# Substitutions in a minibinder against a bacterial response regulator

The binder covers a surface toward the C-terminal end of a bacterial response regulator, taking in the edge of a β-sheet, the face of the neighbouring helix and the tail that follows it. This patch offers backbone groups for hydrogen bonding and nonpolar side chains interspersed with polar and charged ones.

Target sequence: MIKRILVIDDDEAIRKVFLLALEGTSFQVDTVSSGEKGIEMVQEQSYDLIYIDLKMPGMNGVDTLKKIRKINPDIPVYIITAYYGEFADQLTKAQADGLNFELMMKPLTMDQIVCLTRGILEGSTLY

Starting binder, a 94-residue miniprotein: MIKKLKKKLKKKAKNHKKAKKFVKKNLKLVKKAIKEIKEGKEPIIIVLPDPNQDPDDPEKSGTILIPPIKGNPKEGVIRALKQIAILVSGILKQ

All the structures here, and every gain, loss or neutral effect, are computational estimates rather than measurements.

At the start, the binder's second strand pairs with the target's sheet edge, T63 and L65 making backbone hydrogen bonds to target M105 and L103. On the binder's third helix, I86 lies against target G119 and I120, L87 meets target L116, and R79 forms a salt bridge with target E102. Each candidate is made from and compared with the template, meaning the best design so far. All substitutions are in the binder.

## K60L and R79K

When K60L and R79K are introduced into the starting design, predicted binding is essentially unchanged. Loop position 60 is peripheral, with lysine grazing target P107 and leucine grazing target M105. On the third helix, K79 preserves the positive charge and the salt bridge to target E102, and adds a hydrogen bond to the backbone of target F101. Elsewhere, binder T63 stops packing against target M105. Neither substitution is kept.

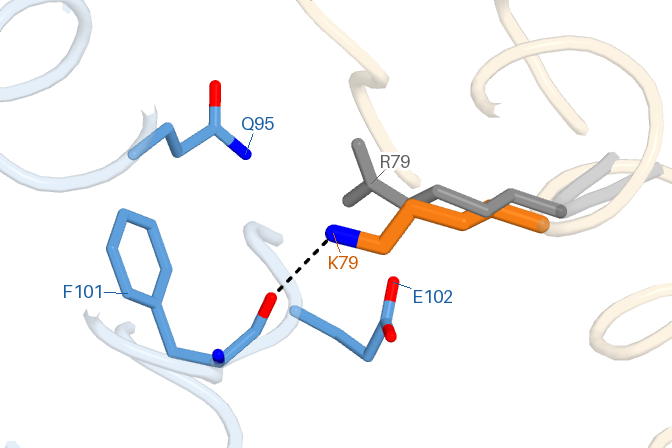
R79K near target Q95, F101 and E102, with the old side chain in gray, the new one in orange and target residues in blue. Dashes in these pictures mark polar contacts in a single prediction; the text follows the consensus of the predictions, so the two can differ.

## P49L

The thing to know about P49L is that it strengthens the predicted interaction. The loop proline only brushes target M104 and Q112, whereas leucine reaches far enough to rest against Q112. Binder I91 also gains contact with target C115, although binder S61 loses its hydrogen bond to Q112 and binder T63 its packing against target M105. The longer nonpolar side chain probably fills this space better, and removing proline may also let the loop adjust. This candidate becomes the template.

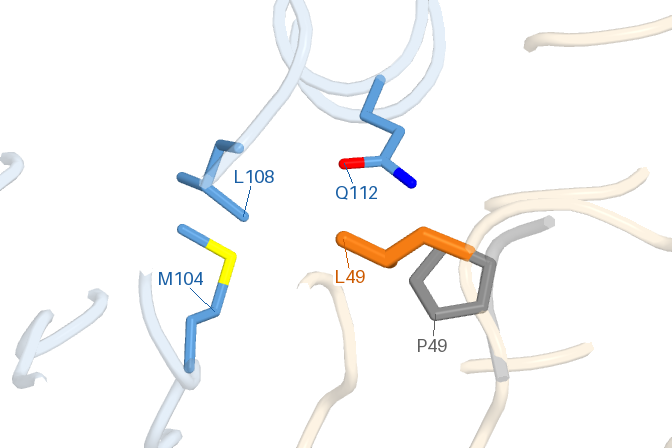
P49L with target M104, L108 and Q112.

## A85D and K93L

With A85D and K93L, both on the third helix, predicted binding moves upward. A85 has no lasting contact, but aspartate hydrogen-bonds to the backbone of target L126 and lies against L126 and Y127 in the target's tail. L93 retains lysine's backbone hydrogen bond to target R118 and its contact with target E122, and adds packing against R118. Leucine plausibly suits the aliphatic stems of these charged residues.

The binder's first helix also engages the tail, with K8 and L9 against target L126 and K12 bonded to the backbone of target S124, while binder I91 leaves target C115. The credit cannot be divided between the substitutions, and both go forward.

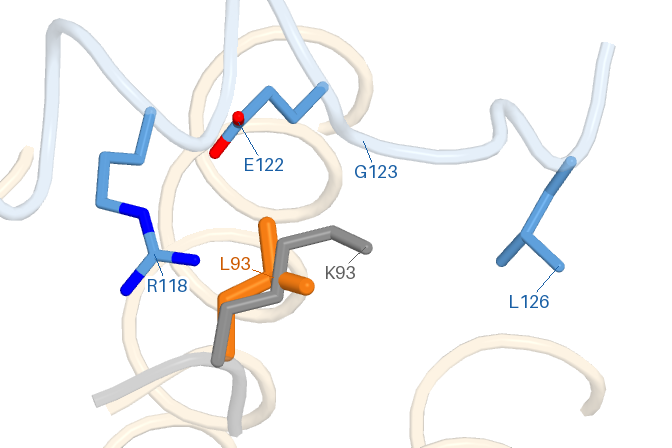
K93L with target R118, E122, G123 and L126.

## K20R

When K20R is introduced into the template, modelled binding stays about where it was. Position 20 is on the second helix, where neither lysine nor arginine makes a persistent contact with the target, and the charge is the same. Binder L49 picks up contact with target M104 without evident benefit, so the template is unchanged.

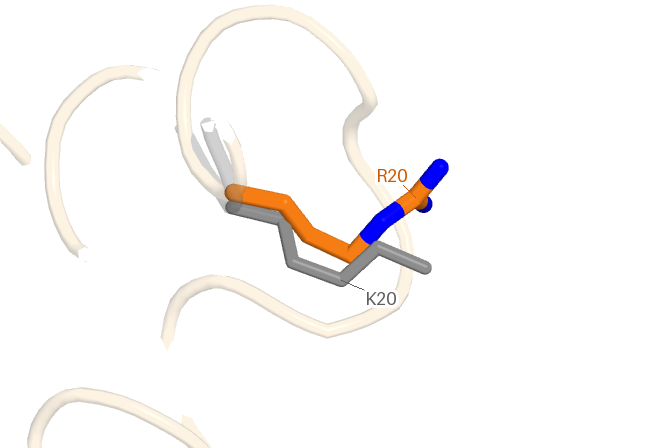
K20R, with no target residue close enough to be drawn.

## E59A and I66V

The point about E59A and I66V is that they leave the predicted interaction alone. In the loop, E59 has no regular partner and alanine merely skims target P107. Position 66 belongs to the second strand, but neither isoleucine nor valine engages the target. Trimming side chains so little involved seems to cost and earn nothing, and neither change is carried forward.

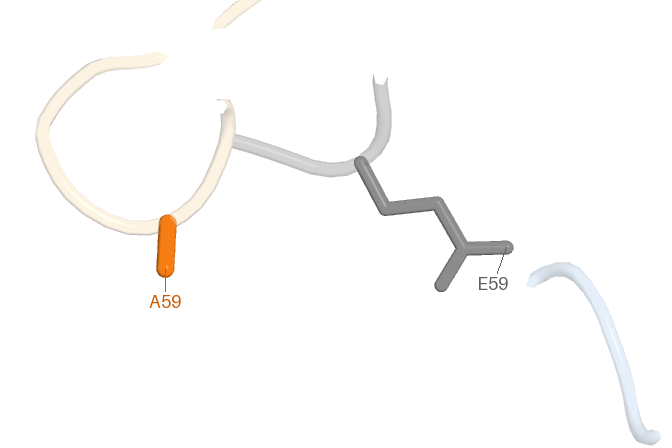
E59A, with the old binder laid onto the new pose and no target residue close enough to be drawn.

## K20R and R79K

For K20R combined with R79K, the direction of predicted binding is upward. R20 still makes no stable contact. K79 keeps the salt bridge to target E102 but gives up the hydrogen bond that arginine makes in this template to the backbone of target F101. Elsewhere, binder D50 gains a hydrogen bond to target Q112.

That new bond may help, but the contacts at the substituted positions do not explain the gain. K20R alone is neutral, as is R79K alongside K60L in the starting design, so context seems to matter. Both substitutions enter the template.

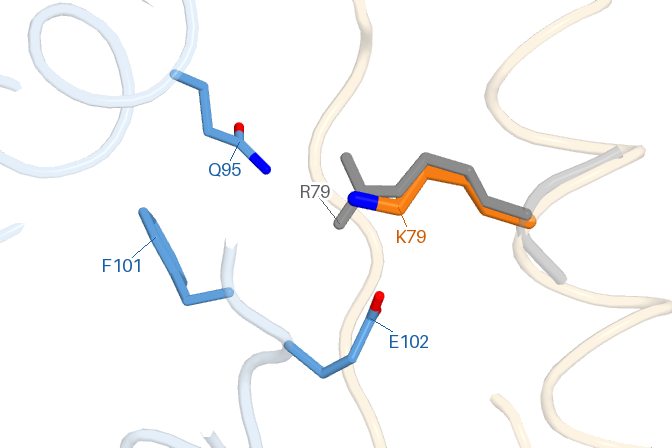
R79K with target Q95, F101 and E102.

## L9E and G62S

When L9E and G62S are introduced, predicted binding is weakened. On the first helix, glutamate loses leucine's contact with target L126, a poor partner for a carboxylate, and binder K8 and K12 also let go of the tail. In the loop before the second strand, glycine's backbone-to-backbone bond with target P107 gives way to serine hydrogen bonds with the P107 backbone and target Q112. Either the released tail or the altered loop could be responsible, and the template stays.

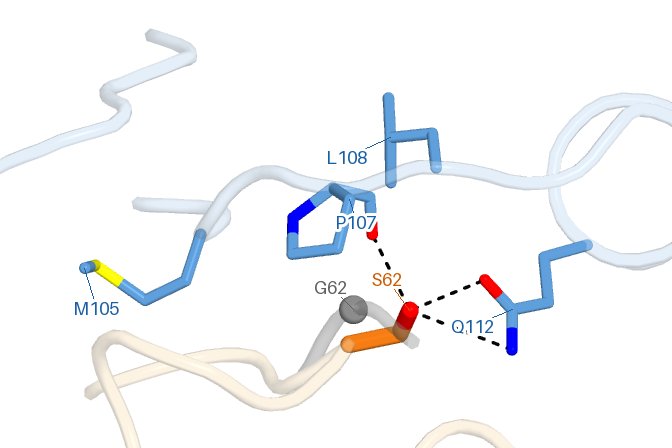
G62S with target M105, P107, L108 and Q112.

## I64V and P67A

What I64V and P67A do together is weaken the modelled interaction. I64, on the second strand, sits against target M104, while the shorter valine only brushes it and its neighbours. Just past the strand, P67 rests on target Y84, which alanine hardly reaches. Binder D50 also loses its bond to target Q112, and binder Q83 its packing against target E102. Both substitutions remove nonpolar bulk, so a looser fit along the sheet is the likely cause. Neither is retained.

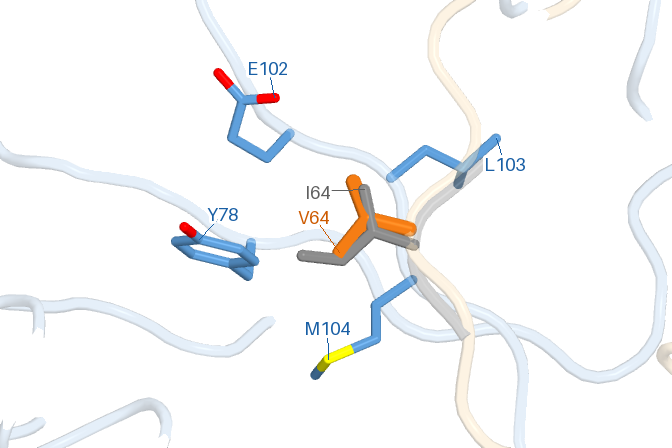
I64V with target Y78, E102, L103 and M104.

## Q53L and L93K

With Q53L and L93K, predicted binding heads downward. Loop position 53 only grazes target Q112 with either side chain. At the end of the third helix, lysine still lies against target E122 and bonds to its backbone, but leucine's packing and backbone hydrogen bond with target R118 are gone, as is the bond from binder D50 to Q112. This points toward position 93 without isolating it. The template keeps Q53 and L93.

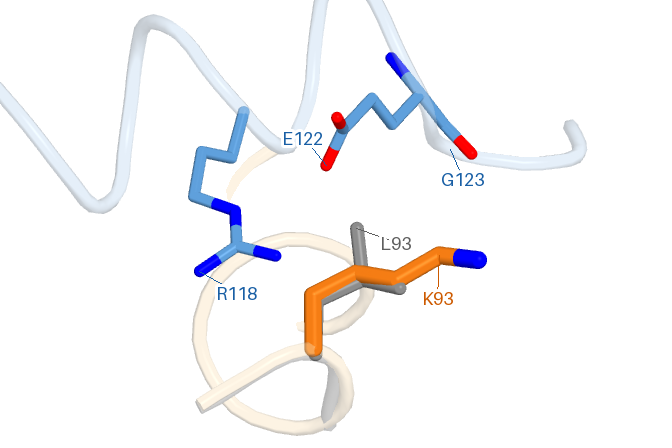
L93K with target R118, E122 and G123.

## L9Q and L87Y

When L9Q and L87Y go into the template, computed binding is much the same. Glutamine on the first helix loses target L126, and binder K8 and K12 lose their tail contacts too. On the third helix, tyrosine keeps leucine's contact with target L116 and extends to target Q112 and C115. Binder K18 gains a salt bridge to target D111, and binder Q94 meets C115. The gains may offset the losses, or both may be small. The candidate is not adopted.

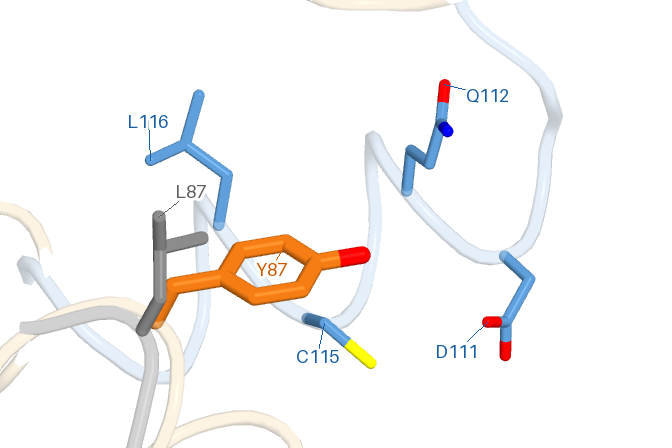
L87Y with target D111, Q112, C115 and L116.

## L5K

The thing to know about L5K is that it weakens the predicted interaction. L5, on the first helix, makes only glancing contact with target L126, and lysine makes none that lasts. Binder K8 and L9 also come away from L126, and K12 loses its bond to the backbone of target S124. Leucine may help seat this helix within the binder, a role for which a charged side chain is ill suited, though the interface contacts cannot establish that. L5 stays.

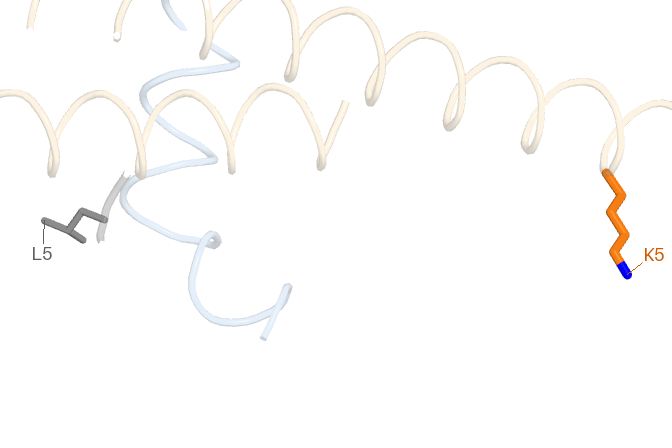
L5K, with the old binder laid onto the new pose and no target residue near enough to be drawn.

## L9F

For L9F, predicted binding moves in neither direction. Phenylalanine is nonpolar, yet it does not reproduce leucine's contact with target L126. Binder K12 loses its hold on target S124 and L126, and binder D85 loses its bond to the L126 backbone. These particular tail contacts therefore appear dispensable, which cautions against blaming the L9E and L5K candidates on lost tail contacts alone. The template keeps leucine.

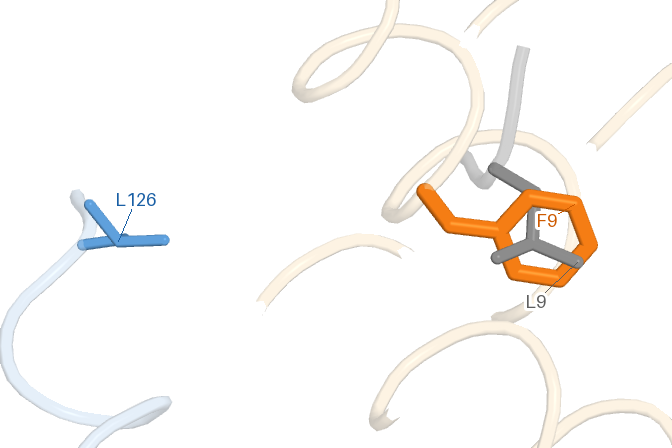
L9F with target L126.

## G62M and S89Q

When G62M and S89Q are introduced, predicted binding is greatly weakened. Methionine keeps the loop's backbone bond to target P107 and adds packing against target M104, L108 and Q112, while binder D50 loses its bond to Q112. On the third helix, glutamine stays against target G123 but lacks serine's hydrogen bond to the backbone of target S124.

The contacts alone do not account for so large a drop. Both substitutions put longer side chains close to target backbone, so crowding or strain is a reasonable suspicion. Neither goes forward.

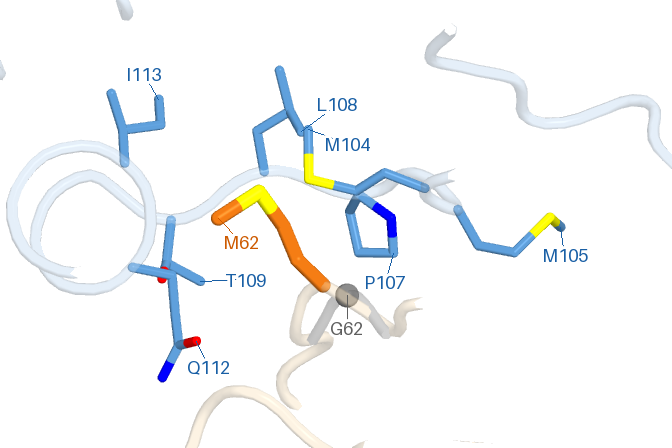
G62M with nearby target residues, including M104, P107, L108 and Q112.

## K82L and I86A

The effect of K82L and I86A, both on the third helix, is to weaken the modelled interaction. K82 lies along target Y127, a contact that leucine does not maintain. I86 covers target G119 and I120, which alanine scarcely reaches. Binder S89 gains contact with G119, and binder D50 loses its bond to target Q112. A glycine leaves a hollow on a helix face that a bulky partner can fill, so losing isoleucine is plausibly costly, although K82L may contribute. The template is retained.

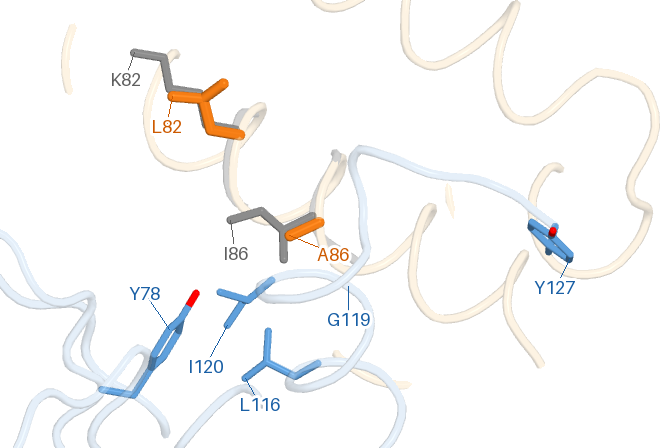
I86A and K82L with target Y78, L116, G119, I120 and Y127.

## K60S and L93R

With K60S and L93R, the predicted direction is downward. Serine in the loop loses only a faint contact with target P107. Arginine at 93 lies against target E122 and bonds to its backbone, but makes no salt bridge with it and forfeits leucine's contacts with target R118. A positive charge may be unwelcome so near R118, making position 93 the likelier cause. Both substitutions are dropped.

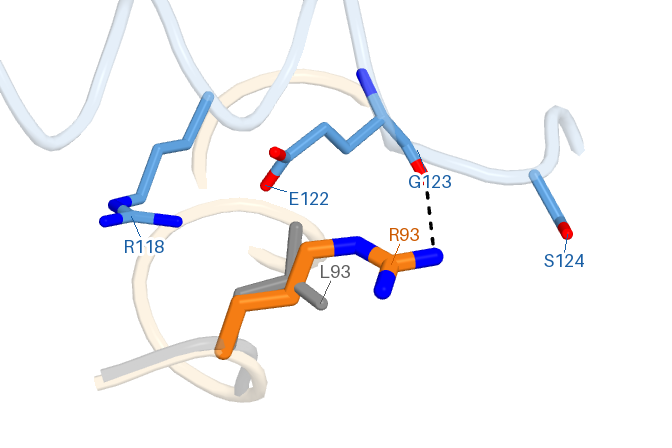
L93R with target R118, E122, G123 and S124.

## L65I and L93Y

When L65I and L93Y are introduced, binding is predicted to weaken. On the second strand, isoleucine preserves the packing against target Y84, L103 and M105 and the backbone bond to L103. Tyrosine at 93 leaves target R118, lying instead against target E122 and G123 and bonding to the E122 backbone. The ring may fit less well than leucine, though a subtler cost of β-branching at 65 cannot be excluded. The template stands.

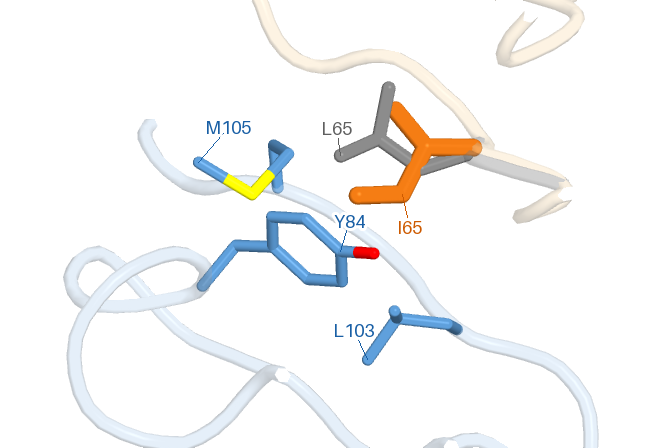
L65I with target Y84, L103 and M105.

## D85A and L93K

The point about D85A and L93K is that they weaken the predicted interaction. Both restore starting residues on the third helix. Alanine still touches target L126 but cannot make aspartate's hydrogen bond to its backbone. Binder K12 also loses its packing against L126, and binder D50 its bond to target Q112.

Here lysine keeps the contacts with target R118 and E122 and adds a bond to the E122 backbone, so losing R118 cannot explain every setback involving position 93. The result supports D85 and L93 as a pair, and both remain.

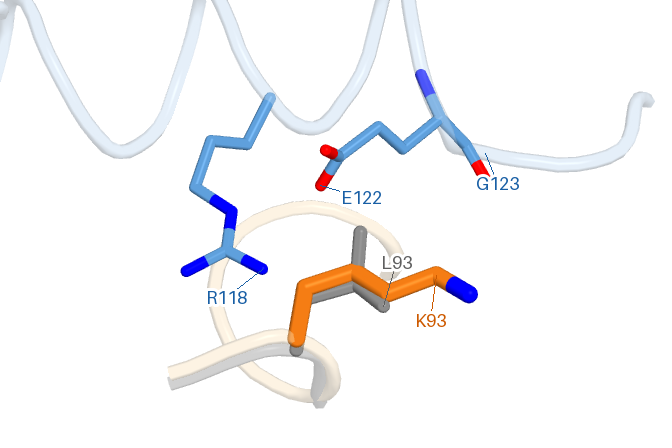
L93K with target R118, E122 and G123.

## The design with K20R, P49L, R79K, A85D and K93L

The best design is the template established by K20R and R79K, which also carries P49L, A85D and K93L. It is predicted to bind far better than the start, and its interface is modelled with confidence.

Final sequence: MIKKLKKKLKKKAKNHKKARKFVKKNLKLVKKAIKEIKEGKEPIIIVLLDPNQDPDDPEKSGTILIPPIKGNPKEGVIKALKQIDILVSGILLQ

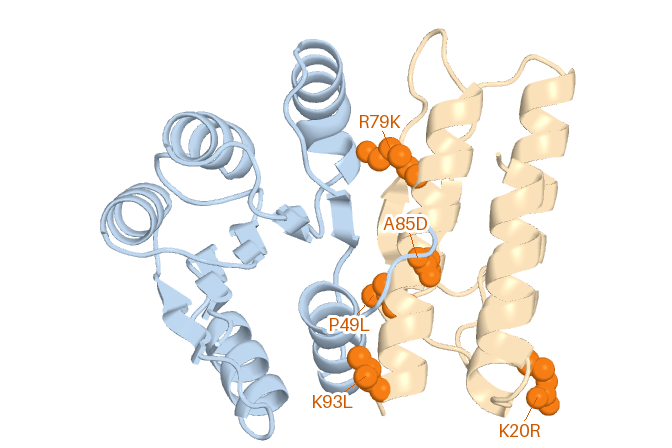
The whole final complex, with the target in pale blue, the binder in pale orange and side chains that differ from the start as orange spheres.

## What this target wants from a binder

The predictions favor a strand paired with the target's sheet edge, with backbone bonds from binder G62, T63 and L65 to target P107, M105 and L103. Nonpolar side chains cover this junction: binder I64 on target M104, binder I44, L65 and P67 on target Y84, and binder L49 on target M104 and Q112. Leucine at 49 is the only gain traced to a lone substitution.

Along the binder's third helix, they favor a positive charge at 79 for target E102, glutamine at 83 for target Y78, and bulky hydrophobic residues at 86 and 87 for target G119, I120 and L116. Aspartate at 85, bonded to the target's tail, and leucine at 93, against target R118 and E122, are favored together. The first helix meets target L126, with some latitude at position 9 and a preference for leucine over lysine at 5.

The predictions argue against shrinking binder 64, 67 or 86, enlarging G62 or S89, and putting lysine, arginine or tyrosine at 93, though each of these warnings rests on paired substitutions. Added contacts alone are a poor guide, since methionine at 62 spreads over more of the target in a candidate predicted to bind far more weakly.